Fitting a Minibinder to the Ferric Uptake Regulation Protein

How can a small protein cover a surface where oily and charged side chains lie close together? Burying nonpolar groups is favorable, but burying a charge without a partner is costly, and every side chain must also fit the space available. That is the problem posed by this site on the ferric uptake regulation protein from Alphaproteobacteria, for a helical binder of 64 residues. All structures and outcomes here are computed, with designs judged by predicted interface scores and not by measured affinities.

The target sequence is: MAATFPTPDHDHARCSAAVLAHAEAVCKERHERLTPMRRQVLTILADSHKPLGAYEIMELAAPDGPRPAPITVYRALDFLMAQGLVHRIESRNAFLACAHRHASGALVAFLICDRCGTVGEAPATAISEAIGSAAAAMGFSPKISVIEVTGLCAHCRDA

The starting binder is: MSVEEFLEYLRKRFEIWKKMFYERFGENYSDAEVLEAFAFDNPRYKRQNPEAFKKLVEEVKKAQ

The predicted pose of the binder on its target:
Amino acid sequence: MAATFPTPDHDHARCSAAVLAHAEAVCKERHERLTPMRRQVLTILADSHKPLGAYEIMELAAPDGPRPAPITVYRALDFLMAQGLVHRIESRNAFLACAHRHASGALVAFLICDRCGTVGEAPATAISEAIGSAAAAMGFSPKISVIEVTGLCAHCRDA
Amino acid sequence: MSVEEFLEYLRKRFEIWKKMFYERFGENYSDAEVLEAFAFDNPRYKRQNPEAFKKLVEEVKKAQ
Repeated sequence: MAATFPTPDHDHARCSAAVLAHAEAVCKERHERLTPMRRQVLTILADSHKPLGAYEIMELAAPDGPRPAPITVYRALDFLMAQGLVHRIESRNAFLACAHRHASGALVAFLICDRCGTVGEAPATAISEAIGSAAAAMGFSPKISVIEVTGLCAHCRDA
Repeated sequence: MSVEEFLEYLRKRFEIWKKMFYERFGENYSDAEVLEAFAFDNPRYKRQNPEAFKKLVEEVKKAQ
């Protein structure tokens, strides 16, 4: 499946339903629980066109009432990341729902639009191989790779 | 930086972060719960020196 850069006006409701259905399947397979808080956090992230910080998630989780306890949101995010359902965008300390099913541990490059904040997920197989080759040439053993690229998406560039 | 030097650095960072956390969210959280949030929001500290970070966790839990 060829990856394309998402647009700000795509059908979020359909994307959210797909993300949640995948999360239910992953949790069932692994004998984990998608608790109400975990589901709510994932829904908030899946409904957003851009990554959200933990405080933004707290605000969105309680539009009409008291905010959830911060610790419960942090624990939900930690669970969702451990399951591969949510990614942390390291440069922004923000989170987004995983748009693609991919192998556990597969390296993903995040392409971040500076204007609208939309993030595309690009497969990074060739980049991972190049990093591995460069590291081996220096006698270095990589443990963690993070690839985040900022720029302008076609929508923002052409607008 | 030695384990002990990094642990002293972590103690100072955690105290500042903890004060801001309590100011924002109130004081109905134990120091151990706040440390969990600190670790989540600052993953680089545990990655940089896991032994120093483990010692901080032990200290905070012991003070309960």

Each step mutates the binder and is compared with the running best. At first that is the starting design, which the prediction cannot place reliably on the target, so its residues have no dependable contacts.

What happens when F21M and R24I in the first helix are combined with R47H in the third? The variant is inferior by the score and is dropped. It removes an aromatic ring and two positive charges, but its placement is still uncertain, so contacts offer no explanation.

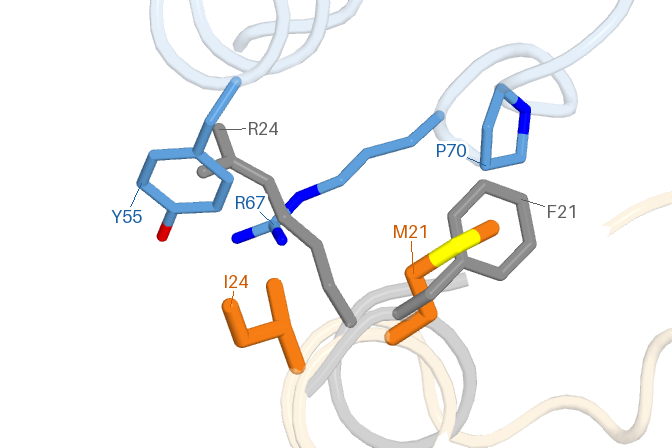
R24I and F21M near target Y55, R67 and P70, with the old binder laid onto the new pose; old side chains are gray, new ones orange and target residues blue. Throughout, dashed lines are the polar contacts of just the one model drawn; the text counts only contacts that most of the models share.

How does E36Q fare, swapping an acid in the second helix for a neutral amide? Predicted affinity falls, and the starting design stays. The binder still has no clear position, so the loss cannot be traced to a particular partner.

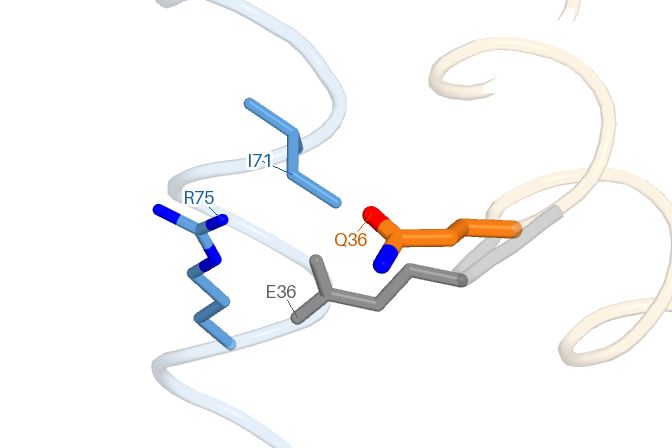
E36Q beside target I71 and R75.

What of F40W and D41E in the second helix, together with the charge reversal R47E? This design is expected to be a weaker binder and is set aside. No reliable interface forms, and the three effects cannot be separated.

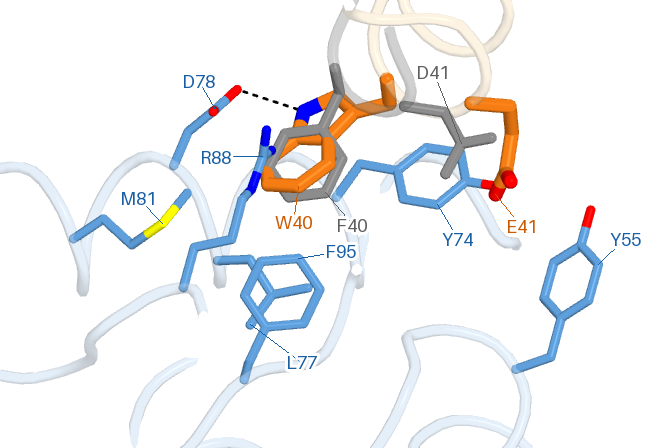
F40W and D41E with target Y74, L77, D78, R88 and F95.

Suppose R24F, E33D and P43E alter one residue in each helix: what follows? The result is inferior by the score and is not kept. The added ring and rearranged charges leave the docking unresolved, with no contacts to account for the decline.

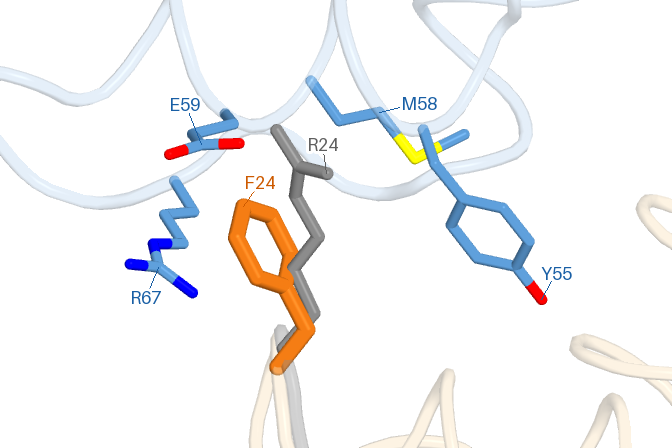
R24F near target Y55, M58, E59 and R67, with the old binder laid onto the new pose.

What does F25Y do by adding a hydroxyl to a ring in the first helix? Predicted affinity falls, so F25 stays. A hydroxyl is costly to bury without a partner, but the placement is too uncertain to say whether that applies.

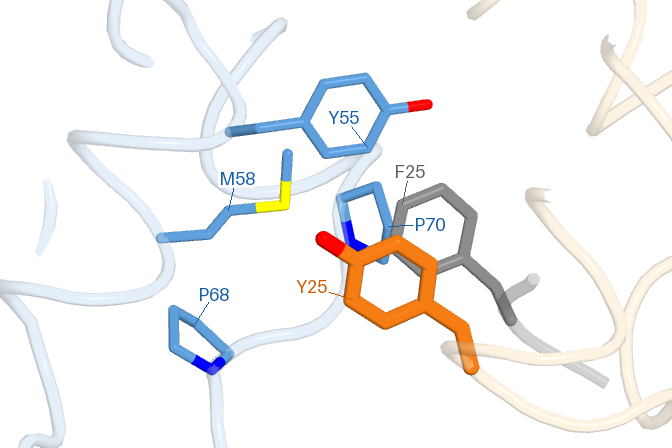
F25Y with target Y55, M58, P68 and P70.

How does F40W behave alone, enlarging an aromatic side chain in the second helix? It is inferior by the score and is discarded. The extra bulk brings no dependable contact with the target.

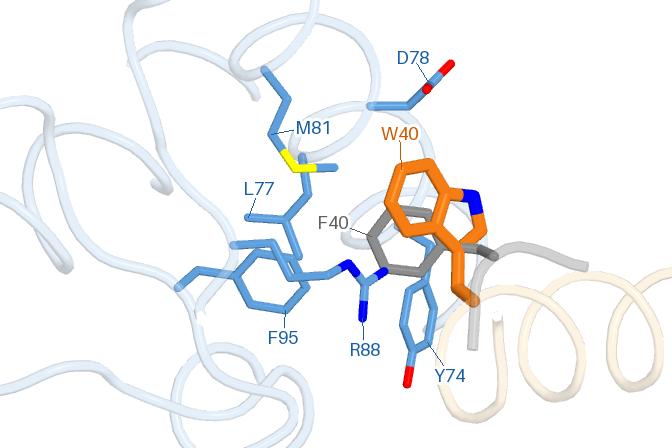
F40W with target Y74, L77, D78, M81, R88 and F95.

What if F40D puts a short acid there? The variant is expected to be a weaker binder than the start, which remains the running best. A small, charged residue also leaves the binder without a settled position.

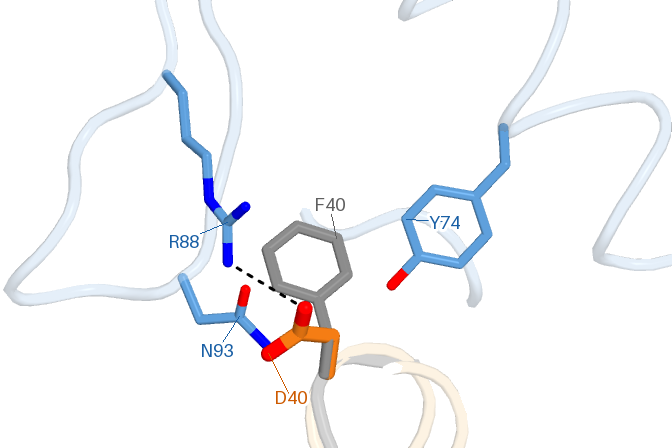
F40D near target Y74, R88 and N93, with the old binder laid onto the new pose.

What comes of E33F, which trades an acid in the second helix for an oily ring? Predicted affinity falls, and E33 is retained. More nonpolar surface at this spot does not yield a trustworthy interface.

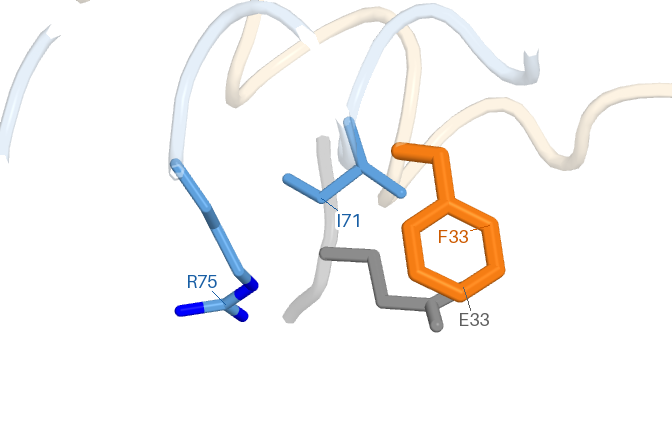
E33F beside target I71 and R75.

How do E36Q and F40D perform when joined by F25L in the first helix? The combination is inferior by the score and is dropped. Docking remains unclear, and since the first two each lower the score alone, little can be said about F25L.

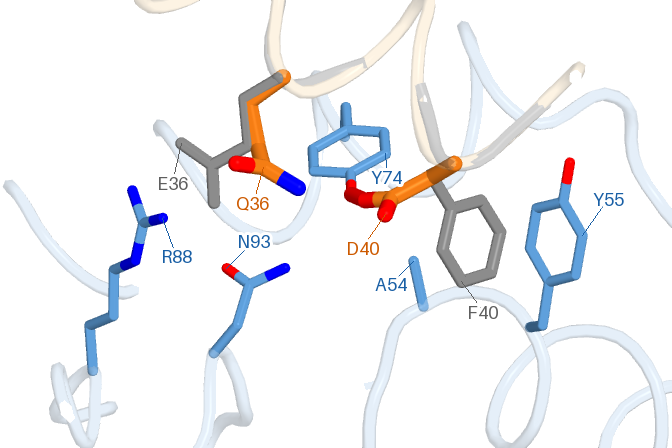
F40D and E36Q with target A54, Y55, Y74, R88 and N93, the old binder laid onto the new pose.

What does F40V do, replacing the ring with a small branched hydrocarbon? Predicted affinity rises sharply, and this becomes the running best. The binder now takes a definite position, with V40 against target Y74, L77 and D78. The likely reason is that this spot needs a side chain both compact and nonpolar. Phenylalanine and tryptophan may be too large to let the helix settle, while aspartate would bring a negative charge next to target D78.

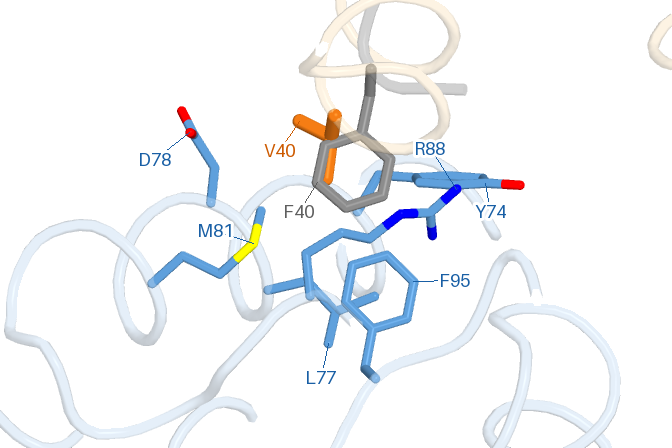
F40V with target Y74, L77, D78, M81, R88 and F95.

What happens with F25Y, Y29A and V40E together? In the running best, F25 rests on target M58 and P70, the loop residue Y29 on target P70 and I71, and V40 on target Y74, L77 and D78. The variant is far inferior by the score and is rejected. Its placement becomes unreliable again. Plausibly the new hydroxyl, the missing ring and an acid near target D78 all disturb packing, though their shares are unknown.

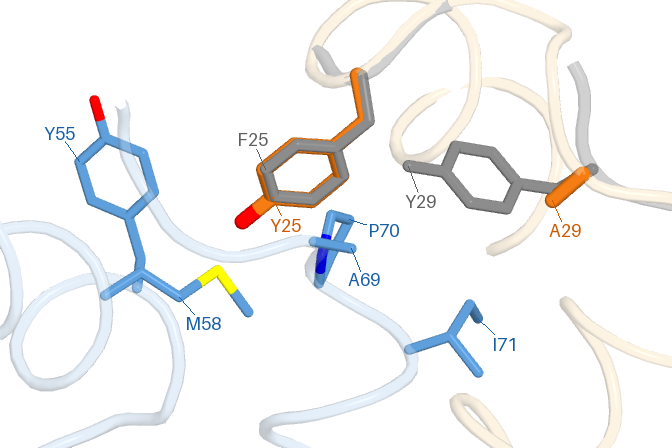
F25Y and Y29A near target M58, P70 and I71, with the variant laid onto the earlier design's pose.

What is the effect of R44L in the third helix, where the arginine only grazes target E90? The design is expected to be a stronger binder and becomes the running best. L44 lies against target E90 and V146, while binder R47 loses its salt bridge to E90. Nonpolar packing apparently outweighs that ion pair, which may be worth little if exposed to water.

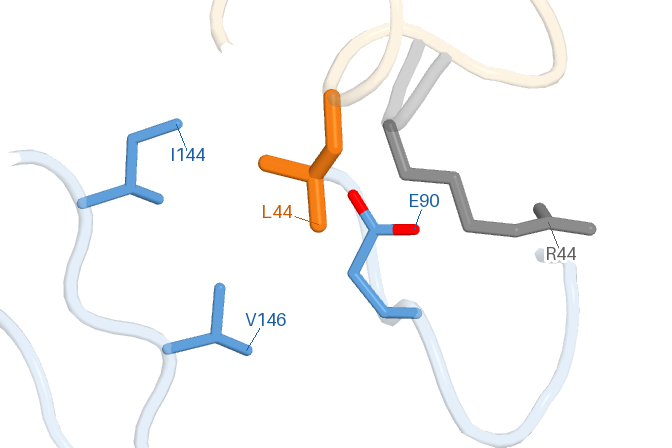
R44L with target E90, I144 and V146.

How does Y29I fare, putting a branched hydrocarbon in place of the loop ring that covers target P70 and I71? Predicted affinity falls steeply, so Y29 stays. I29 makes no lasting contact, and packing is also lost between binder F21 and target I71 and between binder E36 and target R75. The tyrosine probably supplies reach and a flat face that hold this part of the interface together. Alanine, tried earlier alongside other mutations, lacks both as well.

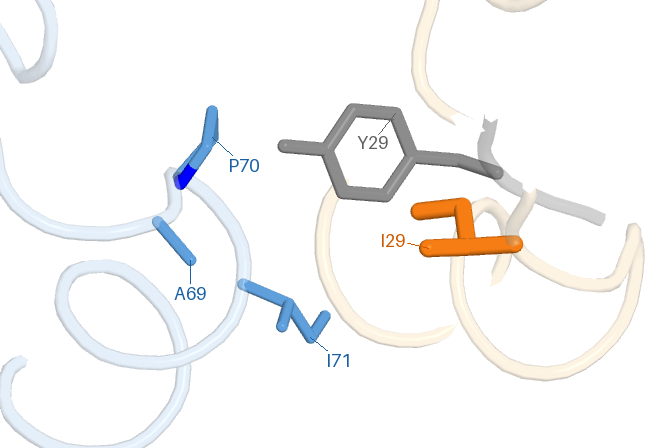
Y29I with target A69, P70 and I71.

What follows from W17D, D41Q and P43D? Binder W17 and D41 both touch target Y74, D41 also forms a salt bridge with target R88 and a hydrogen bond to its backbone, and P43 leans on R88. The variant is inferior by the score and is not kept. D17 has no steady contact, D43 shifts to target M81, and V40 gains target F95. Q41 keeps the packing and the backbone bond but cannot form the salt bridge. Looser contact with R88 is a possible cause, although no mutation is isolated.

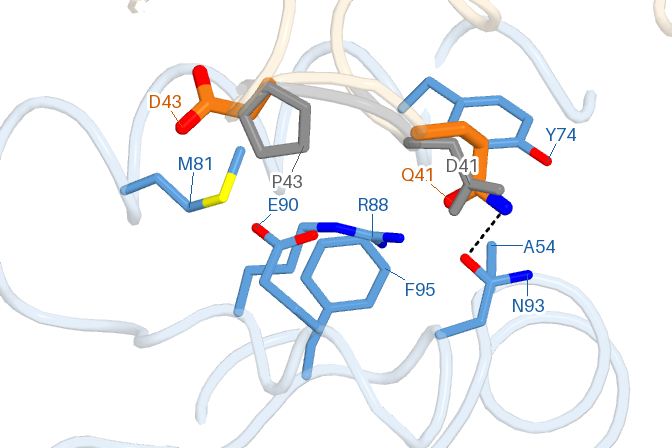
D41Q and P43D with target Y74, M81, R88, E90 and F95.

What about E36R, D41N and R47L? Binder E36 touches target R75 and pairs with its charge, D41 engages target Y74 and R88, and R47 lies along target I144. This is expected to be a much weaker binder and is discarded. R36 finds a salt bridge with target D78 but sits close to the like charge of R75. N41 hydrogen bonds to Y74 and R88 without the ion pair, and L47 still touches I144. Binder F21 and V40 also gain packing, on target Y74 and F95 respectively. The added contacts seem unable to make up for removing both acids that face target arginines.

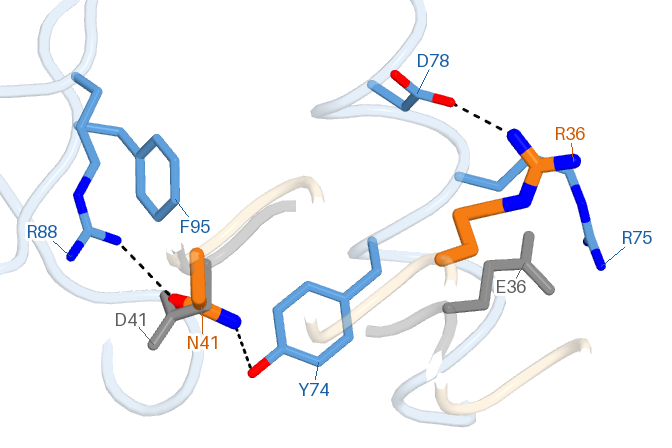
D41N and E36R with target Y74, R75, D78, R88 and F95.

What results from F21Y, R47Y and Q48M? Binder F21 sits on target P70 and I71, R47 lies on target I144, and Q48 just brushes it. Predicted affinity falls a long way, and the running best stands. The variant can no longer be placed reliably. A hydroxyl against the nonpolar P70 and I71 could be responsible, but so could the changes in the third helix.

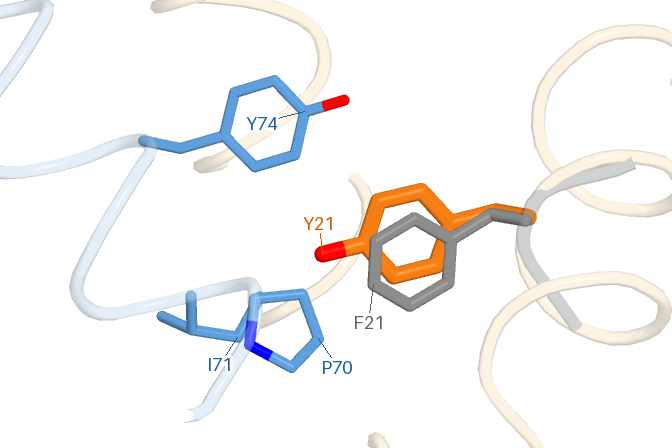
F21Y near target P70, I71 and Y74, with the variant laid onto the earlier design's pose.

How do Y9M, W17F and D41E fare together? Binder Y9 has no steady contact, W17 touches target Y74, and D41 packs on Y74 while holding target R88 by salt bridge and backbone hydrogen bond. The design is superior by the score, and all three mutations are carried forward. Neither M9 nor F17 steadily touches the target. E41 keeps the aspartate's interactions and adds a hydrogen bond to Y74. V40 gains target F95, while E36 loses its packing on target R75 but keeps the salt bridge. The longer acid is an attractive explanation, yet D41E is never tested alone, and the other two may act through the binder's fold.

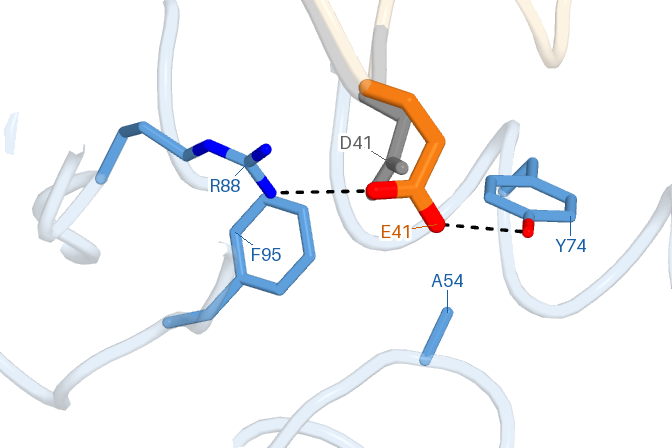
D41E with target A54, Y74, R88 and F95.

What does E41Y do to the residue that bonds to both target Y74 and R88? The variant is far inferior by the score, so E41 stays. Y41 still packs on Y74 and bonds to the backbone of R88, but the salt bridge and the hydrogen bond to Y74 are gone. This single mutation suggests that the acid matters, in keeping with the poorer designs carrying glutamine or asparagine here, though the ring's bulk may also count.

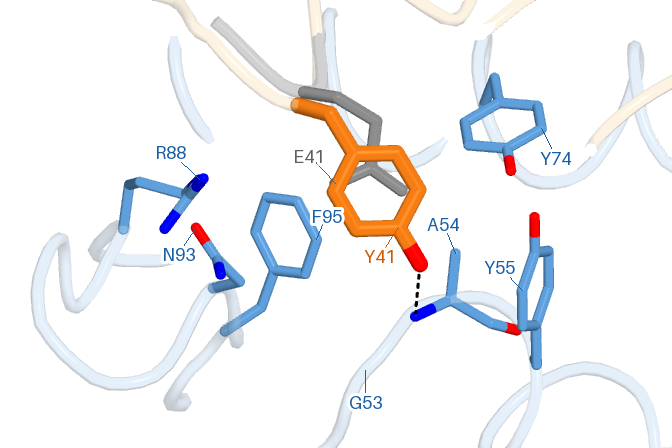
E41Y with target A54, Y55, Y74, R88 and F95.

The best design overall carries Y9M, W17F, F40V, D41E and R44L. It has a confidently predicted interface and is expected to be a much stronger binder than the start.

Its sequence is: MSVEEFLEMLRKRFEIFKKMFYERFGENYSDAEVLEAFAVENPLYKRQNPEAFKKLVEEVKKAQ

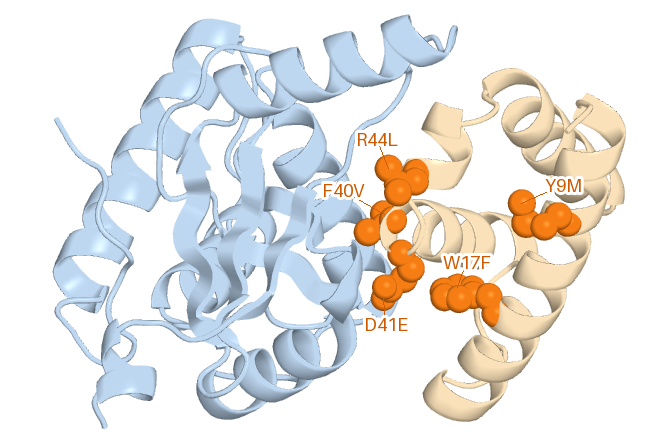
The whole final complex, with the target pale blue, the binder pale orange and side chains that differ from the start as orange spheres.

What does this target want from a binder? The predictions favor a compact nonpolar residue at binder position 40, where valine fits against target Y74, L77, D78 and F95. Next to it they favor an acid at 41, to pair with target R88 and hydrogen bond to Y74, and leucine at 44 to cover target E90 and V146. Toward the other end, tyrosine at 29 is favored over target P70 and I71, joined by the rings of F21 and F25, which extend the packing to target Y74, Y55 and M58. An acid at 36 suits target R75, though the evidence there is less direct.

The predictions disfavor large rings or acids at 40, isoleucine at 29 and tyrosine at 41. With less certainty, they also argue against neutral amides at 41, a positive charge facing target R75, and hydroxyls added to the rings at 21 and 25.